# Mutations at the interface of an antibody Fv with a Paenibacillus DUF2642 protein

The target is a DUF2642 domain-containing protein from Paenibacillus.

Target sequence (residues unprefixed): MNSSMQPMSHMPHPVVVYPVDPYVVEALKCLIGKPVVLETSRGRINGCIIEVKPDHVVLETNGRRFFVRISEIVWFMPI

Starting Fv (H: heavy, L: light, each numbered sequentially): VH: QVQLQQSGPELEKPGASVKISCKASGYTFTDYTMNWVKQSHGKSLEWIGLIFTEYDRTSYNQKFRGKATLTVDKSSSTAYMDLLSLTSEDSAVYFCARESLSSPYFDYWGSGTPVTVSS VL: DIELTQSPAIMSASPGEKVTMTCSASSSDAPTHWYQQKSGTSPKRWIYDTSKLASGVPGRFSGSGSGNSYSLTISSVEAEDDATYYCQQNYMLIRTFGSGTKVEIK

In silico complex, binder last:
């Protein structure tokens, strides 16, 4: 009798999800200008934090800069 | 175009303090680290310290701790250096220098601010 | 207490001569930067990352080195090369300048 429902009324819309670690970012910002040990999924880096962005941190060691994705950080420790 | 405009010459007495300015233009001030360098007459360059302009955080050469204080004013894109308790040993030309993004070399330098401390 | 030792402190050269100066460093395999300073002026970026010429630097300049020894070479000096050249290395947040090599052109 009443068959007004359409089974195709909803279509999934893709949702863009950005991994954001705001508390990690704030913790890293507290260490700007400080030496740290930073463990990545691919190895350990000793350096000074010189810049923190939402998706990466910049370390300087031995006159070189490493741009490390925050999503690849396992842990970090001030020296 | 990038410019670092420093304040003019200073003549001071021993025991006084001086504040030197370095006004940046032609780039986003908070994206770059600012360094300060001392050059005594006829002598080499001495690094004083740096300031992270976005975070207002400093790192000093140990020789200049207690002598130099680095600050910034983000709204005017200006870096400052205060020299305290001046002596004749502080007579020098002082440079500000911007650090490049990709490596820690100084890609632009200010014109220099001469400071003379008379006895 | 990091120190960069430049050698020689002063050198004289005639136009057309090849000039080489060295910077002895405490850090192994660290990028070395060079600045040119003419009397009464500010230093200028000259060579960065050991061997890369800054914009506007004549092709007669070159930089090289590895380990504890780095050099700046002018293949054929010209009068305008009369200046003091400073090397720089950086470790963590410490910025260190060499003592300088003054080049005097006759």
């Amino acid at each position: 009798m009443n068959s007004s429902m359409q089974p195709m009324s909803h279509m999934p819309h893709p949702v863009v999800v950005y991994p954001v670690d705001p508390y990690v970012v704030e913790a890293l910002k507290c260490l700007i200008g400080k030496p740290v040990v930073l463990e990545t999924s691919r190895g350990r880096i000793n350096g000074c934090i010189i810049e923190v962005k939402p998706d990466h941190v910049v370390l300087e060691t031995n006159g070189r800069r490493f741009f490390v994705r925050i999503s690849e950080i396992v842990w970090f420790m001030p020296i | 175009q990038v410019q670092l405009q420093q304040s003019g010459p200073e003549l001071e007495k021993p025991g006084a303090s001086v504040k030197i300015s370095c006004k940046a233009s032609g780039y986003t001030f908070t994206d770059y680290t600012m360094n300060w360098v001392k050059q005594s007459h006829g002598k080499s360059l001495e690094w004083i310290g740096l300031i992270f302009t976005e975070y207002d955080r400093t790192s000093y050469n140990q020789k200049f701790r207690g002598k130099a204080t680095l600050t910034v004013d983000k709204s005017s894109s200006t870096a400052y250096m205060d020299l305290l308790s001046l002596t004749s040993e502080d007579s020098a030309v002082y440079f500000c220098a911007r650090e490049s993004l990709s490596s820690p070399y100084f890609d632009y330098w200010g014109s220099g601010t001469p400071v003379t401390v008379s006895s | 207490d990091i120190e960069l030792t430049q050698s020689p402190a002063i050198m004289s050269a005639s136009p057309g001569e090849k000039v080489t100066m060295t910077c002895s460093a405490s850090s192994s395999d660290a990028p070395t930067h060079w600045y040119q300073q003419k009397s009464g002026t500010s230093p200028k970026r000259w060579i960065y990352d050991t061997s890369k010429l800054a914009s506007g630097v004549p092709g007669r300049f070159s930089g090289s080195g590895s380990g504890n020894s780095y050099s700046l070479t002018i293949s054929s000096v010209e009068a305008e090369d009369d200046a003091t050249y400073y090397c720089q290395q950086n470790y963590m947040l410490i910025r260190t300048f060499g003592s300088g090599t003054k080049v005097e052109i006759k």

All structures and outcomes here are computed predictions, not measurements, and real binding may differ.

## CDR-H3 and CDR-L3

The first variant, H:Leu101→Tyr, replaces a residue whose backbone hydrogen-bonds to target Arg65. Predicted affinity is about unchanged, and the starting design is retained. Tyrosine keeps that bond, adds one to Glu51 and rests against Phe67, but these extra contacts bring no evident benefit.

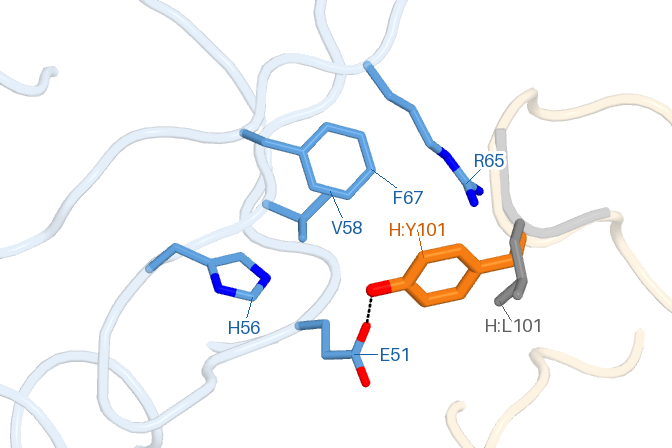
H:Leu101→Tyr near Glu51, Arg65 and Phe67, with the old side chain gray, the new one orange and target residues blue. The close-ups each come from a single predicted structure, whose polar contacts are dashed; the text follows the consensus of the predictions, so the two can differ.

In H:Ser102→Leu/L:Asn90→Ser/L:Tyr91→Asp, the original serine grazes Arg65, the asparagine shares a backbone hydrogen bond with Gly63, and the tyrosine lies against Asn62. Predicted affinity rises, and all three mutations are carried forward. H:Leu102 packs against Phe67, L:Ser90 keeps the Gly63 bond, and L:Asp91 hydrogen-bonds to the Asn62 backbone. Elsewhere, H:Tyr55 gains packing and a hydrogen bond with Glu51, and the L:Met92 backbone bonds to Glu60. Both nonpolar contact and polar pairing may contribute, though no single mutation can be credited.

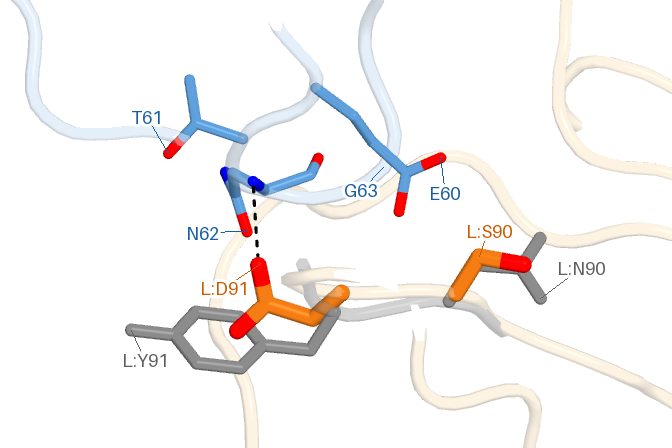
L:Asn90→Ser/L:Tyr91→Asp beside Glu60, Thr61, Asn62 and Gly63.

H:Ser100→Thr/H:Leu102→Val/H:Ser103→Gly alters residues that, respectively, bond to Arg65 through the backbone, contact Phe67 and skim Arg65. The variant is level by the score and is set aside. H:Thr100 and H:Gly103 preserve their contacts, while the shorter valine loses Phe67, a loss apparently tolerable in this combination.

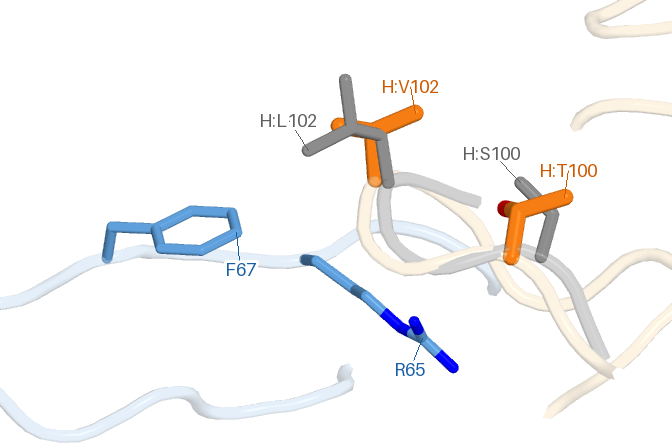
H:Ser100→Thr/H:Leu102→Val with Arg65 and Phe67.

## CDR-L1 and the target's Asn62–Arg64 segment

L:Ala30→Leu enlarges a residue in marginal contact with Asn62 and Arg64. Expected binding stays much the same, so alanine remains. Leucine and L:Asp91 both pack against Asn62, and L:Asp91 bonds to the Gly63 backbone as L:Ser90 lets go of it. The gains and the loss may cancel.

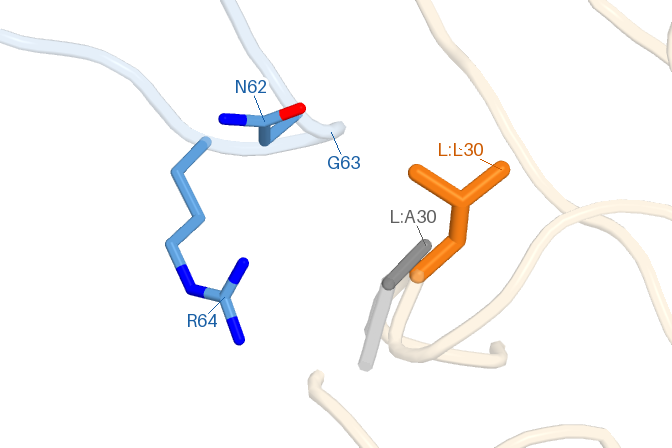
L:Ala30→Leu beside Asn62, Gly63 and Arg64.

L:Pro31→Gln removes a ring that sits against Gly63 and Arg64. This variant is expected to be a weaker binder than the best design so far. Glutamine contacts Arg64 but not Gly63, suggesting that a flexible polar chain cannot reproduce proline's close fit.

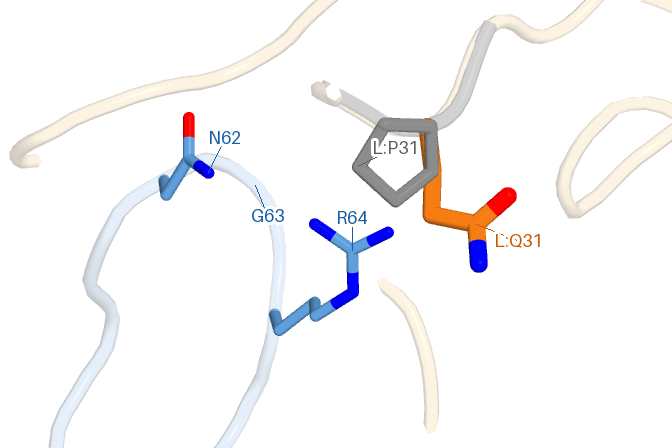
L:Pro31→Gln with Asn62, Gly63 and Arg64.

H:Leu102→Ser/L:Pro31→Ala/L:Asp91→Tyr changes the same proline, the leucine on Phe67 and the aspartate bonded to Asn62. Predicted affinity falls. Alanine forms a backbone hydrogen bond with Asn62, but serine only brushes Arg65, as tyrosine does Asn62. L:Met92 leaves Gly47, and both it and L:Leu93 lose backbone bonds to Glu60. A loosened CDR-L3 may contribute, although the mutations' effects cannot be separated.

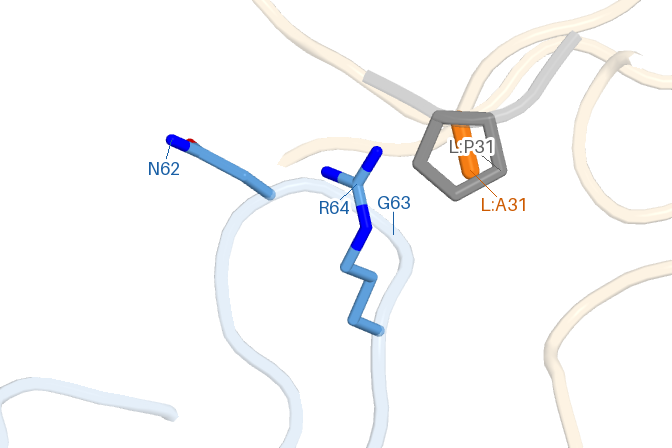
L:Pro31→Ala near Asn62, Gly63 and Arg64.

L:Ser28→Thr adds a methyl group to a residue that just reaches Asn62. Predicted affinity holds steady, and serine stays. The threonine backbone bonds to Asn62, but the side chain is probably too peripheral to matter.

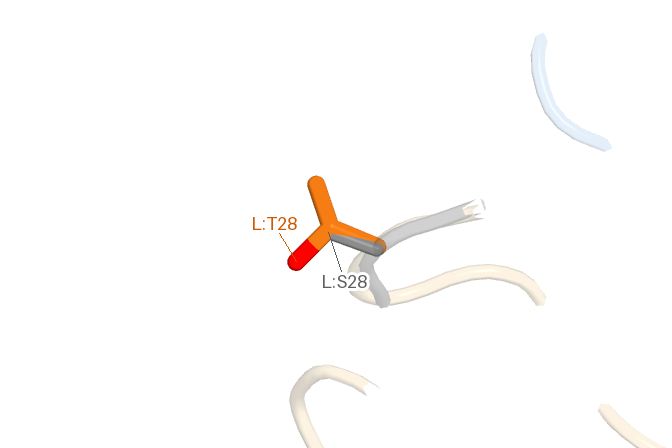
L:Ser28→Thr, with no target residue close enough to be drawn.

L:Pro31→Asp puts a charge where the ring meets Gly63 and Arg64. The result is inferior by the score. Aspartate makes only glancing contact with Asn62, Gly63 and Arg64 and forms no salt bridge, so the lost packing seems to go uncompensated.

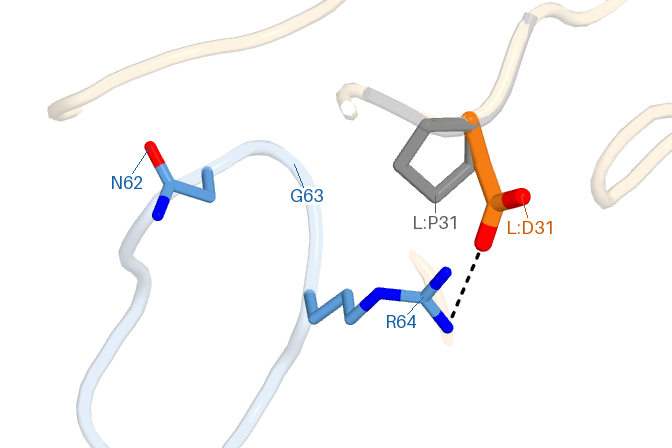
L:Pro31→Asp beside Asn62, Gly63 and Arg64.

## CDR-H2, CDR-H3 and CDR-L1

H:Phe52→Leu trims a side chain lying across Ile32, Gly33 and Ile50. The variant is superior by the score and becomes the best design so far. Leucine retains only Ile50. H:Glu54 gains a salt bridge with Lys53 while approaching the like-charged Glu51, and H:Tyr55 loses its hydrogen bond to Glu51. The smaller hydrophobe may let CDR-H2 settle more favorably along this strand.

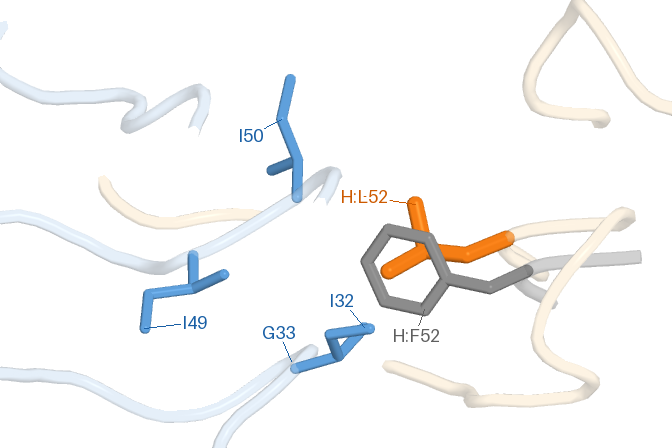
H:Phe52→Leu among Ile32, Gly33, Ile49 and Ile50.

In H:Tyr55→His/H:Ser103→Asp/H:Pro104→Ile, the tyrosine packs against Ile32 and Glu51 and bonds to the Val52 backbone, the serine grazes Arg65, and the proline rests on Glu60 and Gly63. Predicted affinity hardly moves, and the mutations are not kept. Histidine retains Ile32 and hydrogen-bonds to Glu51, aspartate remains marginal, and isoleucine adds contact with Arg64 and Arg65. Losing the H:Glu54–Lys53 bridge and the L:Asp29 backbone bond to Asn62 may offset these gains.

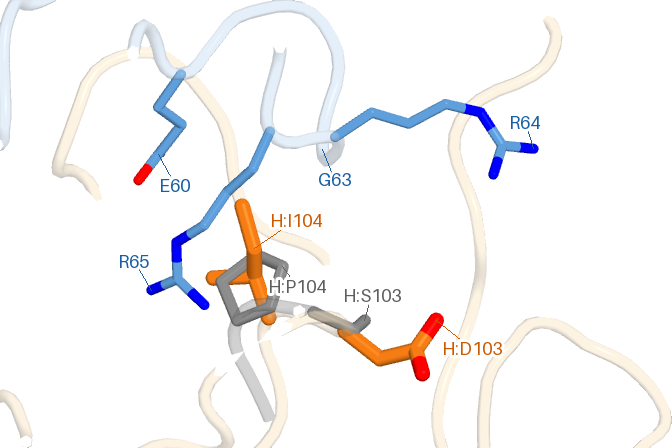
H:Ser103→Asp/H:Pro104→Ile with Glu60, Gly63, Arg64 and Arg65.

L:Pro31→Gly strips away the side chain facing Gly63 and Arg64. A weaker binder is expected. Glycine merely skims Asn62, consistent with proline supplying both a packing surface and loop rigidity.

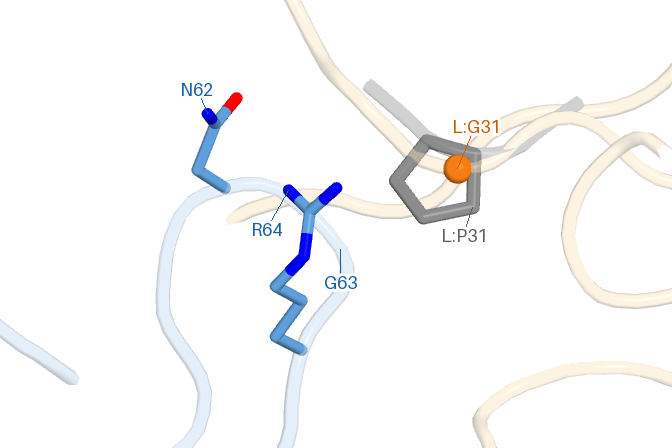
L:Pro31→Gly near Asn62, Gly63 and Arg64.

H:Leu101→Tyr is now made in the updated background, where leucine still bonds to Arg65 through its backbone. Predicted affinity rises, and the mutation is carried forward. Tyrosine makes the same contacts as in the first variant and also packs against Glu51. The intervening mutations may position its ring better, which would explain the differing outcomes.

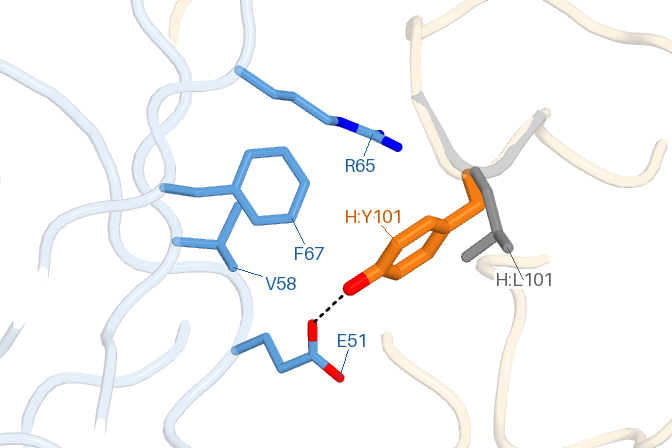
H:Leu101→Tyr with Glu51, Val58, Arg65 and Phe67.

## The target surface from Ile32 to Arg65

H:Tyr55→Arg replaces the residue that contacts Ile32, Glu51 and the Val52 backbone. By the score, this is inferior to the best design so far. Arginine lies along Lys29 and Ile32 instead, H:Tyr101 stops packing against Glu51, and H:Asp31 nears that like charge. L:Ser28 also loses a backbone bond to Asn62. New contacts from H:Arg57 to Cys30 and H:Pro104 to Arg65 apparently cannot repay the disruption around Glu51.

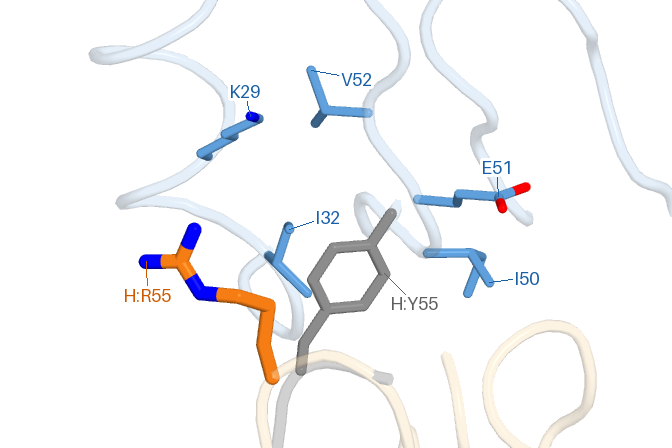
H:Tyr55→Arg beside Lys29, Ile32, Glu51 and Val52.

H:Tyr55→Phe/H:Ser100→Arg/L:Leu93→Met changes that tyrosine, the serine whose backbone bonds to Arg65, and a leucine that covers Gly33, Cys48 and Ile50 and bonds through its backbone to Glu60. Predicted affinity falls sharply. Methionine preserves the leucine's contacts and H:Pro104 gains Arg65, but phenylalanine loses the Val52 bond and H:Arg100 scarcely reaches Arg65. An added positive charge near Arg65 is a plausible cause, though it is not isolated here.

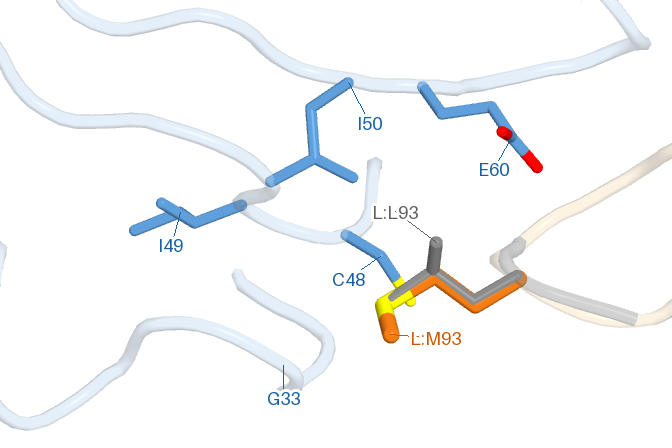
L:Leu93→Met among Gly33, Cys48, Ile50 and Glu60.

H:Glu99→Arg reverses a charge that forms a salt bridge with Arg65 and lies near Glu60. The variant is expected to be a far weaker binder. Arginine now faces the positive Arg65, H:Ser100 loses its bond to that residue, and H:Tyr101 disengages from Glu51, although L:Met92 gains Asn46. Repulsion in place of attraction probably unsettles CDR-H3.

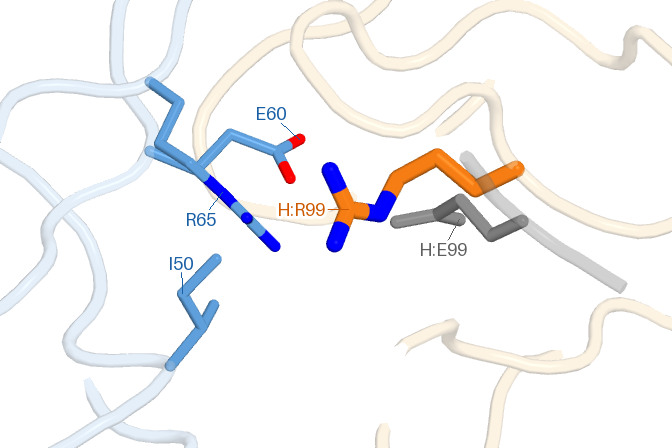
H:Glu99→Arg with Ile50, Glu60 and Arg65.

H:Arg57→Lys exchanges a residue that packs against Ile32 and hydrogen-bonds to its backbone. Predicted affinity is essentially unchanged, and arginine stays. Lysine keeps only the packing, suggesting that the bond contributes little.

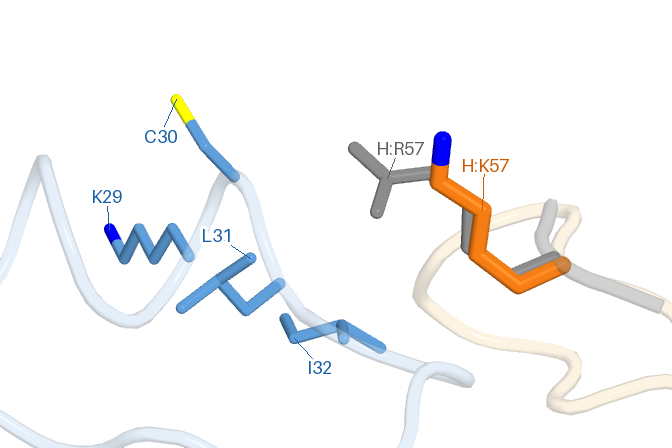
H:Arg57→Lys beside Lys29, Cys30, Leu31 and Ile32.

H:Tyr55→His/H:Leu102→Ser/L:Asp91→Tyr alters the tyrosine on Ile32, Glu51 and Val52, the leucine on Phe67 and the aspartate bonded to Asn62. This combination is inferior by the score. Histidine contacts Ile32 and bonds to Glu51, serine leaves Phe67, and L:Tyr91 packs against Asn62 without the hydrogen bond. H:Pro104 gains Arg65, but H:Tyr101 loses Glu51 and L:Ala30 loses Asn62. The decline may reflect several of these losses together.

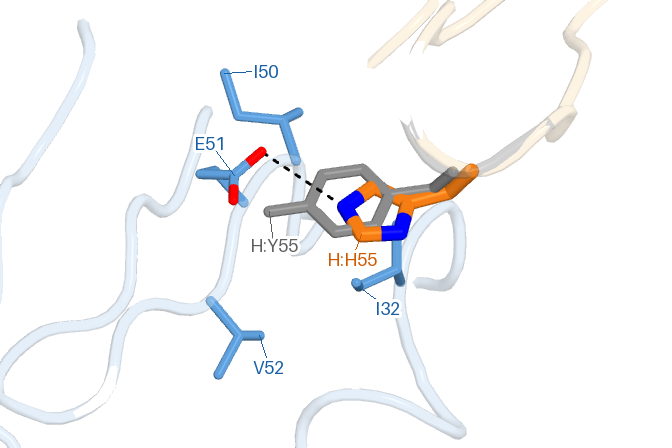
H:Tyr55→His with Ile32, Ile50, Glu51 and Val52.

## The whole interface

The best design overall carries H:Phe52→Leu/H:Leu101→Tyr/H:Ser102→Leu/L:Asn90→Ser/L:Tyr91→Asp. It is far superior to the starting Fv by the score, and its interface is predicted with confidence.

Final Fv: VH: QVQLQQSGPELEKPGASVKISCKASGYTFTDYTMNWVKQSHGKSLEWIGLILTEYDRTSYNQKFRGKATLTVDKSSSTAYMDLLSLTSEDSAVYFCARESYLSPYFDYWGSGTPVTVSS VL: DIELTQSPAIMSASPGEKVTMTCSASSSDAPTHWYQQKSGTSPKRWIYDTSKLASGVPGRFSGSGSGNSYSLTISSVEAEDDATYYCQQSDMLIRTFGSGTKVEIK

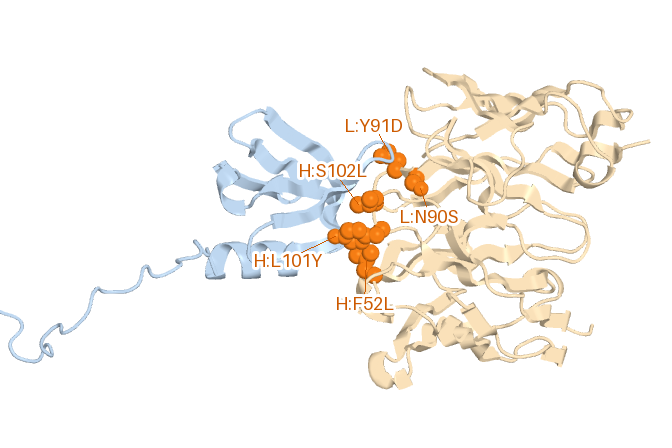
The final complex, with the target pale blue, the binder pale orange and side chains that differ from the start as orange spheres.

The predictions favor an acidic H:Glu99 opposite Arg65, supported by backbone bonds from H:Ser100 and H:Tyr101, and a compact, rigid L:Pro31 against Gly63 and Arg64. They prefer the smaller hydrophobe H:Leu52 on Ile50, with the rings of H:Tyr55 and H:Tyr101 against Glu51, although H:Tyr101 helps only in the later background.

H:Leu102 on Phe67 and the small polar L:Ser90 and L:Asp91 at the Asn62–Gly63 loop are favored as a group. In the model, the nonpolar L:Met92 and L:Leu93 cover the patch around Cys48 and L:Arg95 pairs with Glu60, but none of these is tested alone.

The predictions disfavor replacing L:Pro31, placing arginine at H:55 and, most strongly, placing it at H:99. Arginine at H:100 is also suspect. Extra contacts are not enough by themselves to raise predicted affinity, so each mutation is best judged together with what its neighbors gain or lose.